The target is the thioredoxin domain of DsbD, a thiol:disulfide interchange protein from Haemophilus influenzae. The binder, a 124-residue nanobody, sits on the surface around the domain's CxxC motif, where a helix meets several loops.

Target sequence: TTTQSAVENMPVSQVKFKQIKNTEELDRTLAENPHSIAMLDLYADWCVACKEFEKLTFSDPQVQQQFQNILLLQVNMTKNSPENKALMERFNVMGLPTILFFDQQNNEIQGSRVTGFMDADAFSNWLKALH

Starting nanobody: QVQLQESGGGLVQAGGSLRLSCAASGRTSSIEYMGWFRQAPGKEREFVATVNVDTGFAVYADFVKGRFTLSRDNAKNMVYLQMNSLKPEDTAVYYCGADTSPFHGGPNGDYTYWGQGTQVTVSS

Predicted starting complex, target first:
């Protein structure tokens, strides 16, 4: 007799971020972007607000819907590697969390950078304003 | 200007518990993050546990999850670290840090303000 186990607390968010390791990979990936916007999330395991974004904001269904039309990229900044230092310097990133948005010409969209936590409603509105 | 004062360190047997306290005074309304860092002899200071003081959301280093619990009392401008199941490798000076920046510092803690530290020694 087969009894289907209930799927307890299925994840709300399943959109996957592409992990980027260095500036060369970033440039190549941006050049291949099929969407009008790319999002680069700089995060680290020690970063409280980064974890808040993941748990409270990125997982929200409203945000997830908008993610369907955005190239989603992440850089794991947990370690102070030369590659991570180069990325921080290139974009003049002062700390985490920092989220960058790029247009189809691979230019950072002016005024779009997110620094610090945003809840799901605020972030959803931010994303809408980019289009 | 913010001042931080740690307390609660001491000598404890392996498997034991300690509770560290950090009191913040001064211009505490500007604090965004508070937390605990530790530094053992010959090592860099390392993050232990930090919290967003407004939301209470806390993050723990991998080595301490399940054993340490960070809590806060915003009315008293206090942050606590309950340390259970202590191991000799937890021996270090524990520092309280507070950050007024919307950015979170790196893994070694680039917080704006620091306490003087409290020694925790765990004997085998």

All structures and binding effects here are computed predictions, not experimental findings. Residues are numbered sequentially along each chain, without an antibody numbering scheme.

At the start, the binder's Y33 in CDR1 and F57 and V59 in CDR2 lie against the target helix carrying V48, K51, E52 and K55. Binder N52 and T55 hydrogen-bond to target E52, and framework F47 rests on target W46. In CDR3, F103, H104 and P107 meet the target loops around W46 and G95. Each mutant is built on and compared with the baseline, the best design so far.

## Mutant 1: Y33W+P107D

Introducing Y33W+P107D into the binder decreases its predicted affinity. In the baseline, Y33 touches target V48 and P107 lies against target W46. Tryptophan adds bulk, while aspartate puts a charge where proline offers a nonpolar ring. Either could be costly, but the mutant cannot be placed reliably, so its contacts are unknown.

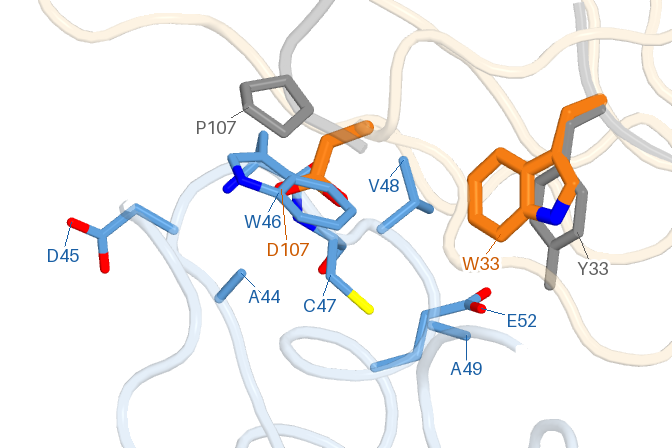
Y33W+P107D laid onto the earlier pose, with old side chains gray, new ones orange and target residues, including W46 and V48, blue. Each close-up shows one of several predicted models, with close polar atoms joined by dashes; the text follows the consensus of the predictions, so the two can differ.

## Mutant 2: T55V

The binder bearing T55V is predicted to stick less well than the baseline. Valine has threonine's shape but lacks the hydroxyl for the hydrogen bond to target E52. A polar group may suit the edge of that carboxylate better, though no dependable pose is available to confirm it.

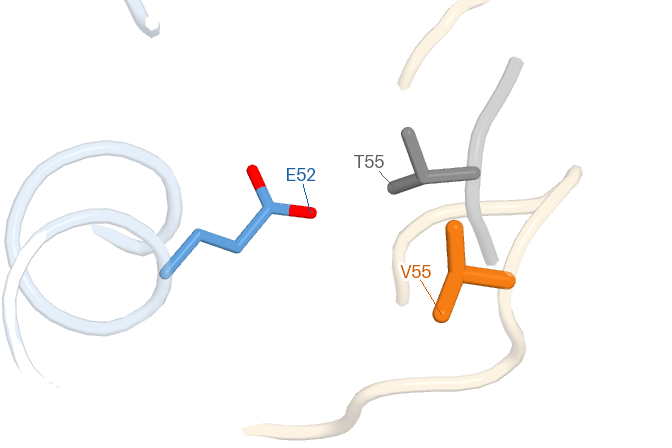
T55V beside target E52.

## Mutant 3: Y33R+V59N

Y33R+V59N is flagged by prediction as probably looser than the baseline. Binder Y33 and V59 both cover target V48, and V59 also touches target K51. Charged and polar replacements plausibly suit this nonpolar patch poorly, but the new pose is uncertain and neither mutation is isolated.

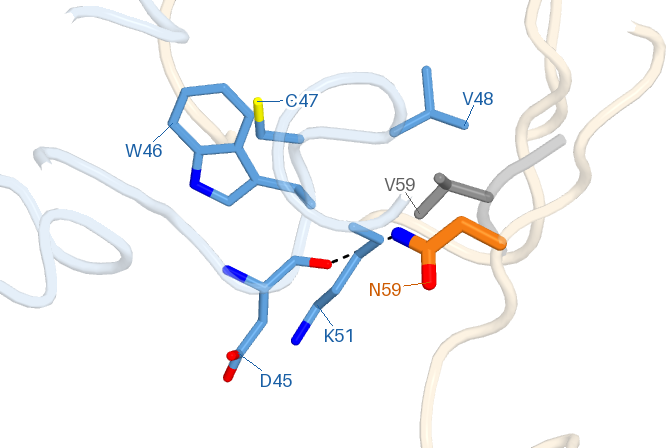
V59N near target W46, V48 and K51.

## Mutant 4: V59L+F103Y

Introducing V59L+F103Y leaves predicted affinity about unchanged, so the baseline stays. L59 keeps valine's contacts with target V48 and K51. Y103 retains target G95 and T115 and adds M94 and L96, while binder H104 loses touch with target C47. The mutations may each be neutral, or their effects may cancel.

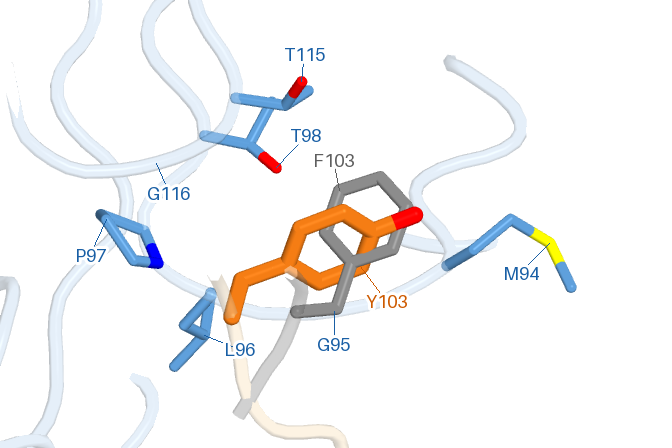
F103Y with target M94, G95, L96 and T115.

## Mutant 5: Y33R+T55V

The binder bearing Y33R+T55V is expected to hold the target less well than the baseline, and it has no reliable pose. It gives up the ring against target V48 and the hydroxyl facing target E52. Since T55V is unfavorable alone, we learn little about the arginine.

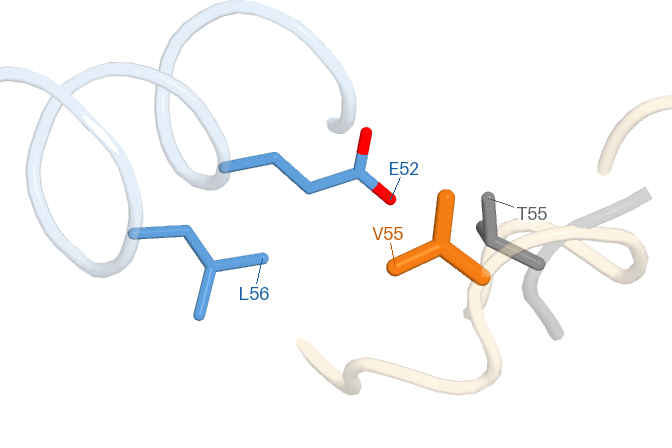
T55V with target E52 and L56.

## Mutant 6: V59P+F103S

V59P+F103S is modelled as probably looser than the baseline, again without a trustworthy pose. Proline may distort the strand that holds binder V59 against target V48 and K51. Serine removes the ring that covers target G95 and T115. We cannot tell which matters more.

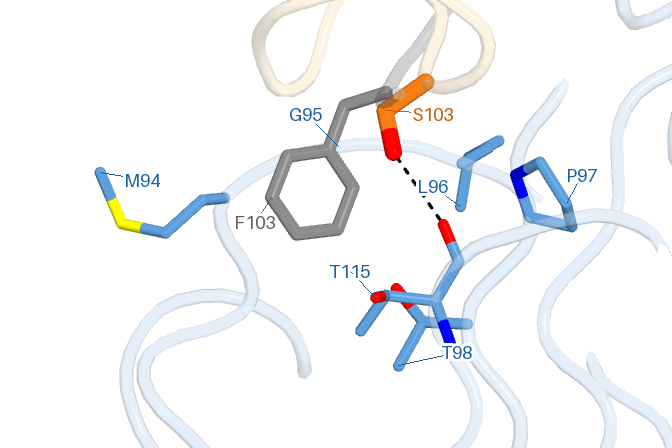
F103S near target G95, P97 and T115.

## Mutant 7: F103L+H104Q

Introducing F103L+H104Q increases predicted affinity, and this mutant becomes the baseline. L103 keeps the contacts with target G95 and T115 and also reaches P97. Q104, like histidine, lies against target W46 and C47 and pairs its backbone with that of target L96. It adds a hydrogen bond to the backbone of target V48.

A flexible amide is well suited to exposed backbone groups at the start of a helix, and leucine offers a nonpolar partner for a proline ring. Both are plausible contributors, but this mutant cannot divide the credit.

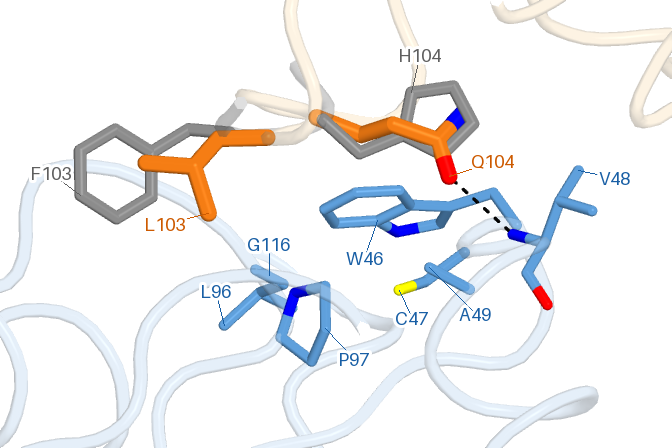
F103L+H104Q with target W46, C47, V48, L96 and P97.

## Mutant 8: Y111P

The binder bearing Y111P is predicted to stick better than the baseline, and the mutation is carried forward. Neither residue at this CDR3 position makes steady contact with the target. Elsewhere, binder T50 gains a hydrogen bond to the backbone of target W46, and binder D62 is no longer close to the like-charged target D45. Binder N52 and T55 lose their hydrogen bonds to target E52, so these appear dispensable in this setting.

Direct contacts do not explain the gain. Proline restricts the backbone and may favor a useful CDR3 shape.

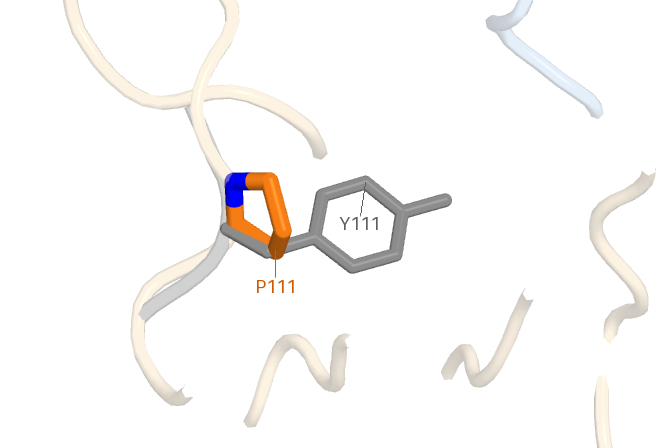
Y111P, with the old binder laid onto the new pose and no target residue near enough to draw.

## Mutant 9: L103Y+N108F

L103Y+N108F is flagged by prediction as probably looser than the baseline. Y103 gains target M94 but gives up leucine's contacts with target P97 and T115. Further along CDR3, the backbone hydrogen bond from N108 to target N80 gives way to packing by F108. Binder T50 also loses its bond to target W46. The new aromatic contacts apparently fail to repay these losses.

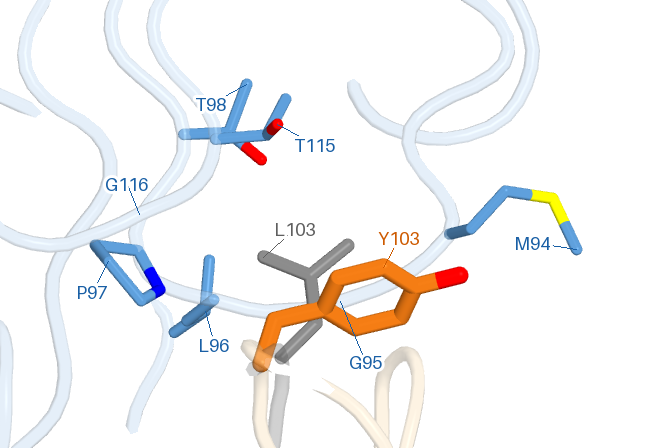
L103Y among target M94, G95, L96, P97 and T115.

## Mutant 10: N52D+Q104S

Introducing N52D+Q104S greatly decreases predicted affinity. Binder N52 only grazes target V48 and E52, whereas D52 presses a negative charge against that glutamate. S104 keeps the backbone pairing with target L96, but loses glutamine's hydrogen bonds to the backbone of target W46 and V48, along with its packing on W46 through V48. Charge repulsion and insufficient reach could both contribute.

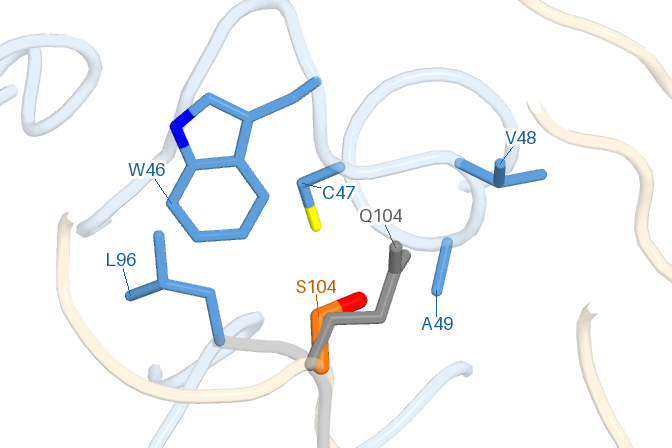
Q104S with target W46, C47, V48 and L96.

## Mutant 11: Y33I

The binder bearing Y33I is predicted to stick far worse than the baseline. Isoleucine still touches target V48, but binder F57 loses that contact, binder F47 leaves target D45, and binder T50 loses its bond to target W46. Hydrogen bonds to target E52 return without rescuing the design. Nonpolar character alone seems insufficient here, and tyrosine's particular shape may help seat its neighbors.

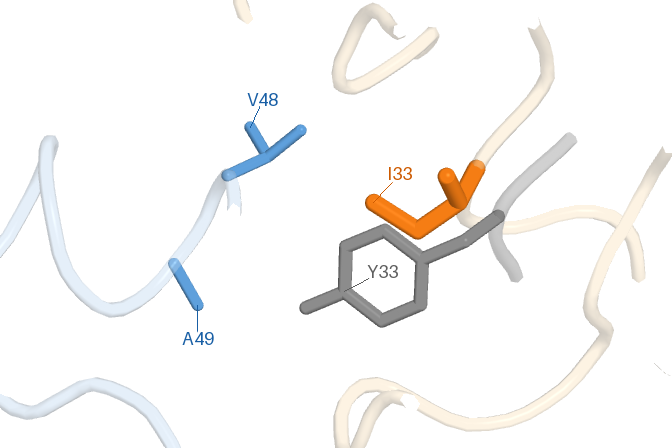
Y33I beside target V48 and A49.

## Mutant 12: Y33K

Y33K is modelled as probably looser than the baseline. Lysine also reaches target V48, presumably through its hydrocarbon stem, and binder F47, T50 and F57 lose the same contacts as with isoleucine. Similar losses from such different replacements suggest that the missing tyrosine is the common cause.

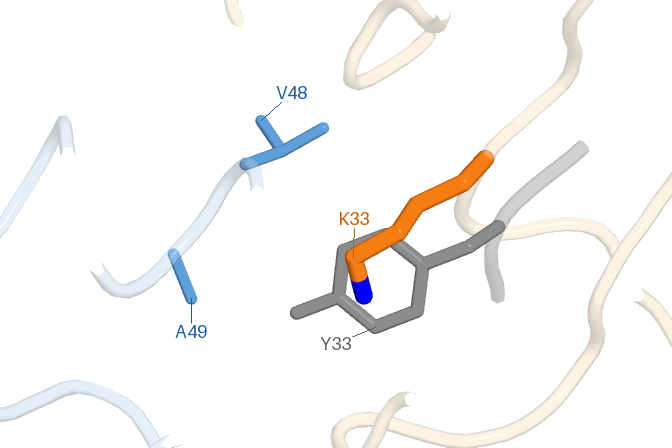
Y33K beside target V48 and A49.

## Mutant 13: N52G

Introducing N52G leaves predicted affinity essentially unchanged, and the mutation is not kept. Asparagine only brushes target V48 and E52, and glycine retains a faint contact with V48. This side chain appears to contribute little. If N52D plays a part in the result for mutant 10, the added charge is therefore a likelier reason than the missing amide.

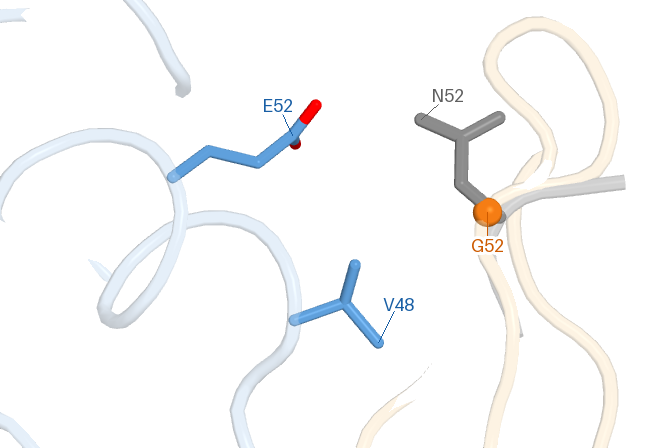
N52G near target V48 and E52.

## Mutant 14: V59L

The binder bearing V59L is expected to stick less well than the baseline. Leucine keeps valine's contacts with target W46, V48 and K51 and adds C47, while binder T50 trades its bond to target W46 for packing on V48. The larger side chain may shift the fit. V59L is tolerated alongside F103Y in mutant 4, so its cost may be masked there or depend on the surrounding sequence.

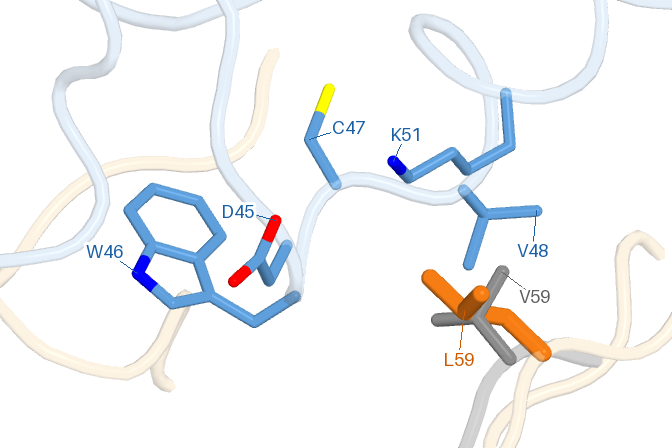
V59L with target W46, C47, V48 and K51.

## Mutant 15: L103F

L103F is flagged by prediction as probably looser than the baseline. Restoring phenylalanine keeps target G95, L96 and T115 in contact but exchanges P97 for M94. This reversion isolates position 103 and supports leucine's own contribution. Y103 also misses target P97, suggesting that aromatic rings fit this spot less well.

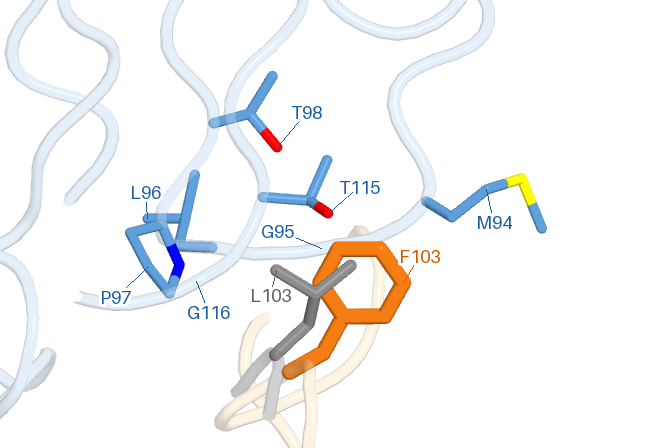
L103F among target M94, G95, L96, P97 and T115.

## Mutant 16: G106L

Introducing G106L greatly increases predicted affinity, giving a new baseline. Glycine at this CDR3 position hardly reaches target M88, M94 and G95. Leucine nestles among target W46, M77, M88, V93, M94, G95 and L96, and its backbone hydrogen-bonds to that of target M94.

The likely explanation is that leucine fills a vacant hydrophobic pocket, burying nonpolar surface while the backbone bond secures the loop. The gain comes even though binder Q104 loses some packing, binder T50 loses its bond to target W46, and binder D62 again approaches target D45.

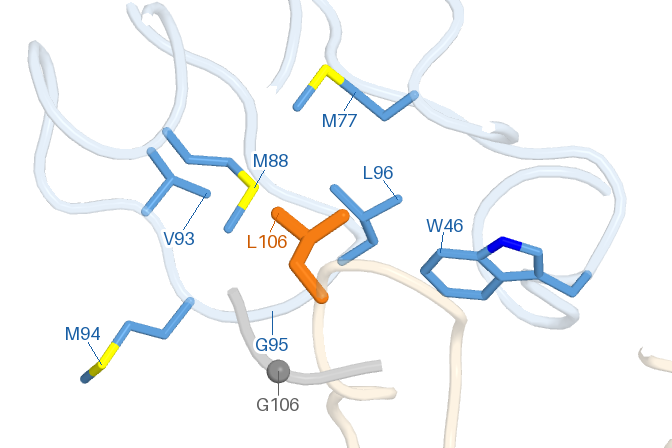
G106L with target W46, M77, M88, V93, M94 and L96.

## Mutant 17: L103I+G109V

The binder bearing L103I+G109V is predicted to stick far worse than the baseline. I103 keeps target L96 and T115 but swaps P97 for G95. V109, also in CDR3, rests against target W46, which glycine only skims. These modest changes do not explain so large a drop. Both new residues branch next to the backbone and may strain the loop, but neither is tested alone.

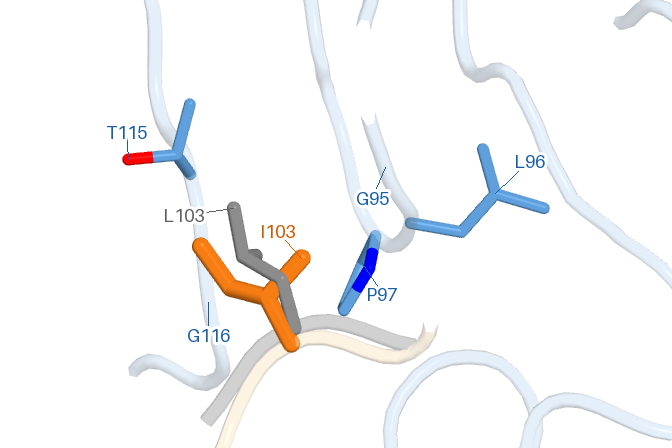
L103I near target G95, L96, P97 and T115.

## Mutant 18: L106I

L106I is modelled as probably looser than the baseline. Isoleucine keeps the backbone bond to target M94 and still touches target M88, G95 and L96, but no longer packs against W46, M77, V93 or M94. Since the two residues are isomers, shape is the likely cause: leucine branches farther out and seems to fill the pocket more fully.

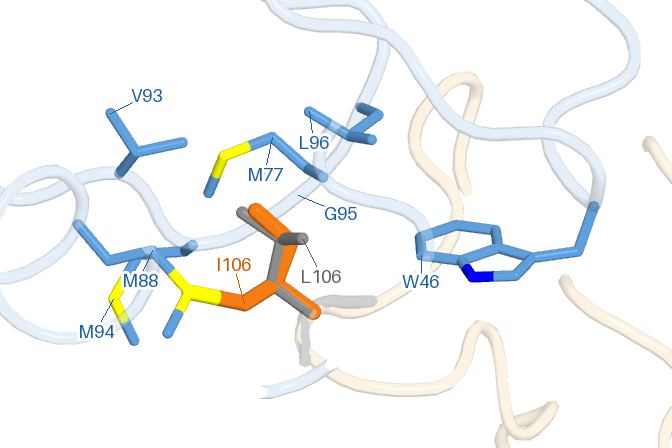
L106I with target W46, M77, M88, V93 and M94.

## What this target wants

The best design is mutant 16, carrying F103L+H104Q+G106L+Y111P. It is predicted to bind far better than the starting nanobody, and its interface is modelled with confidence.

Final sequence: QVQLQESGGGLVQAGGSLRLSCAASGRTSSIEYMGWFRQAPGKEREFVATVNVDTGFAVYADFVKGRFTLSRDNAKNMVYLQMNSLKPEDTAVYYCGADTSPLQGLPNGDPTYWGQGTQVTVSS

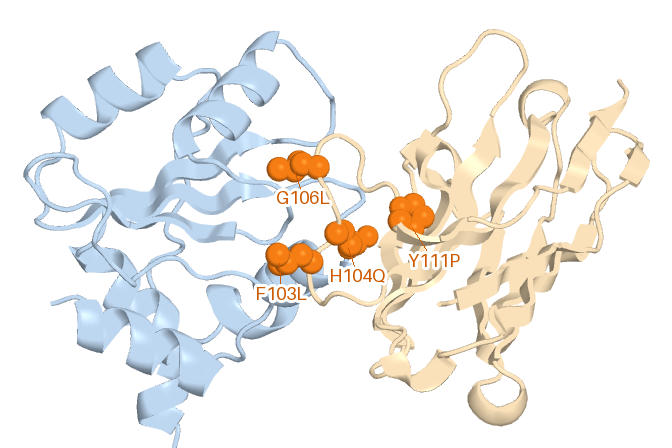
The final complex, with the target pale blue, the binder pale orange and the side chains of F103L+H104Q+G106L+Y111P as orange spheres.

The predictions favor a CDR3 with closely fitted aliphatic side chains and backbone hydrogen bonds to target M94 and L96. Binder position 106 does best with leucine, reaching into the pocket lined by target W46, M77, M88 and V93. Position 103 also favors leucine, against target L96, P97 and T115. Glutamine at 104 supplies a polar group long enough to reach the backbone of target W46 and V48, although its effect is never isolated. Proline at 111 appears to help indirectly.

Along the target helix, the predictions favor keeping the binder's tyrosine at 33 and compact valine at 59 against target V48, and its polar threonine at 55 beside target E52. Binder F47 and F57 also form part of the interface but are never varied.

They weigh against an aromatic ring at binder position 103, glycine or isoleucine at 106, and replacing Y33. Paired mutations add more tentative warnings against a negative charge facing target E52, a short side chain at 104, and branching next to the backbone at 103 or 109.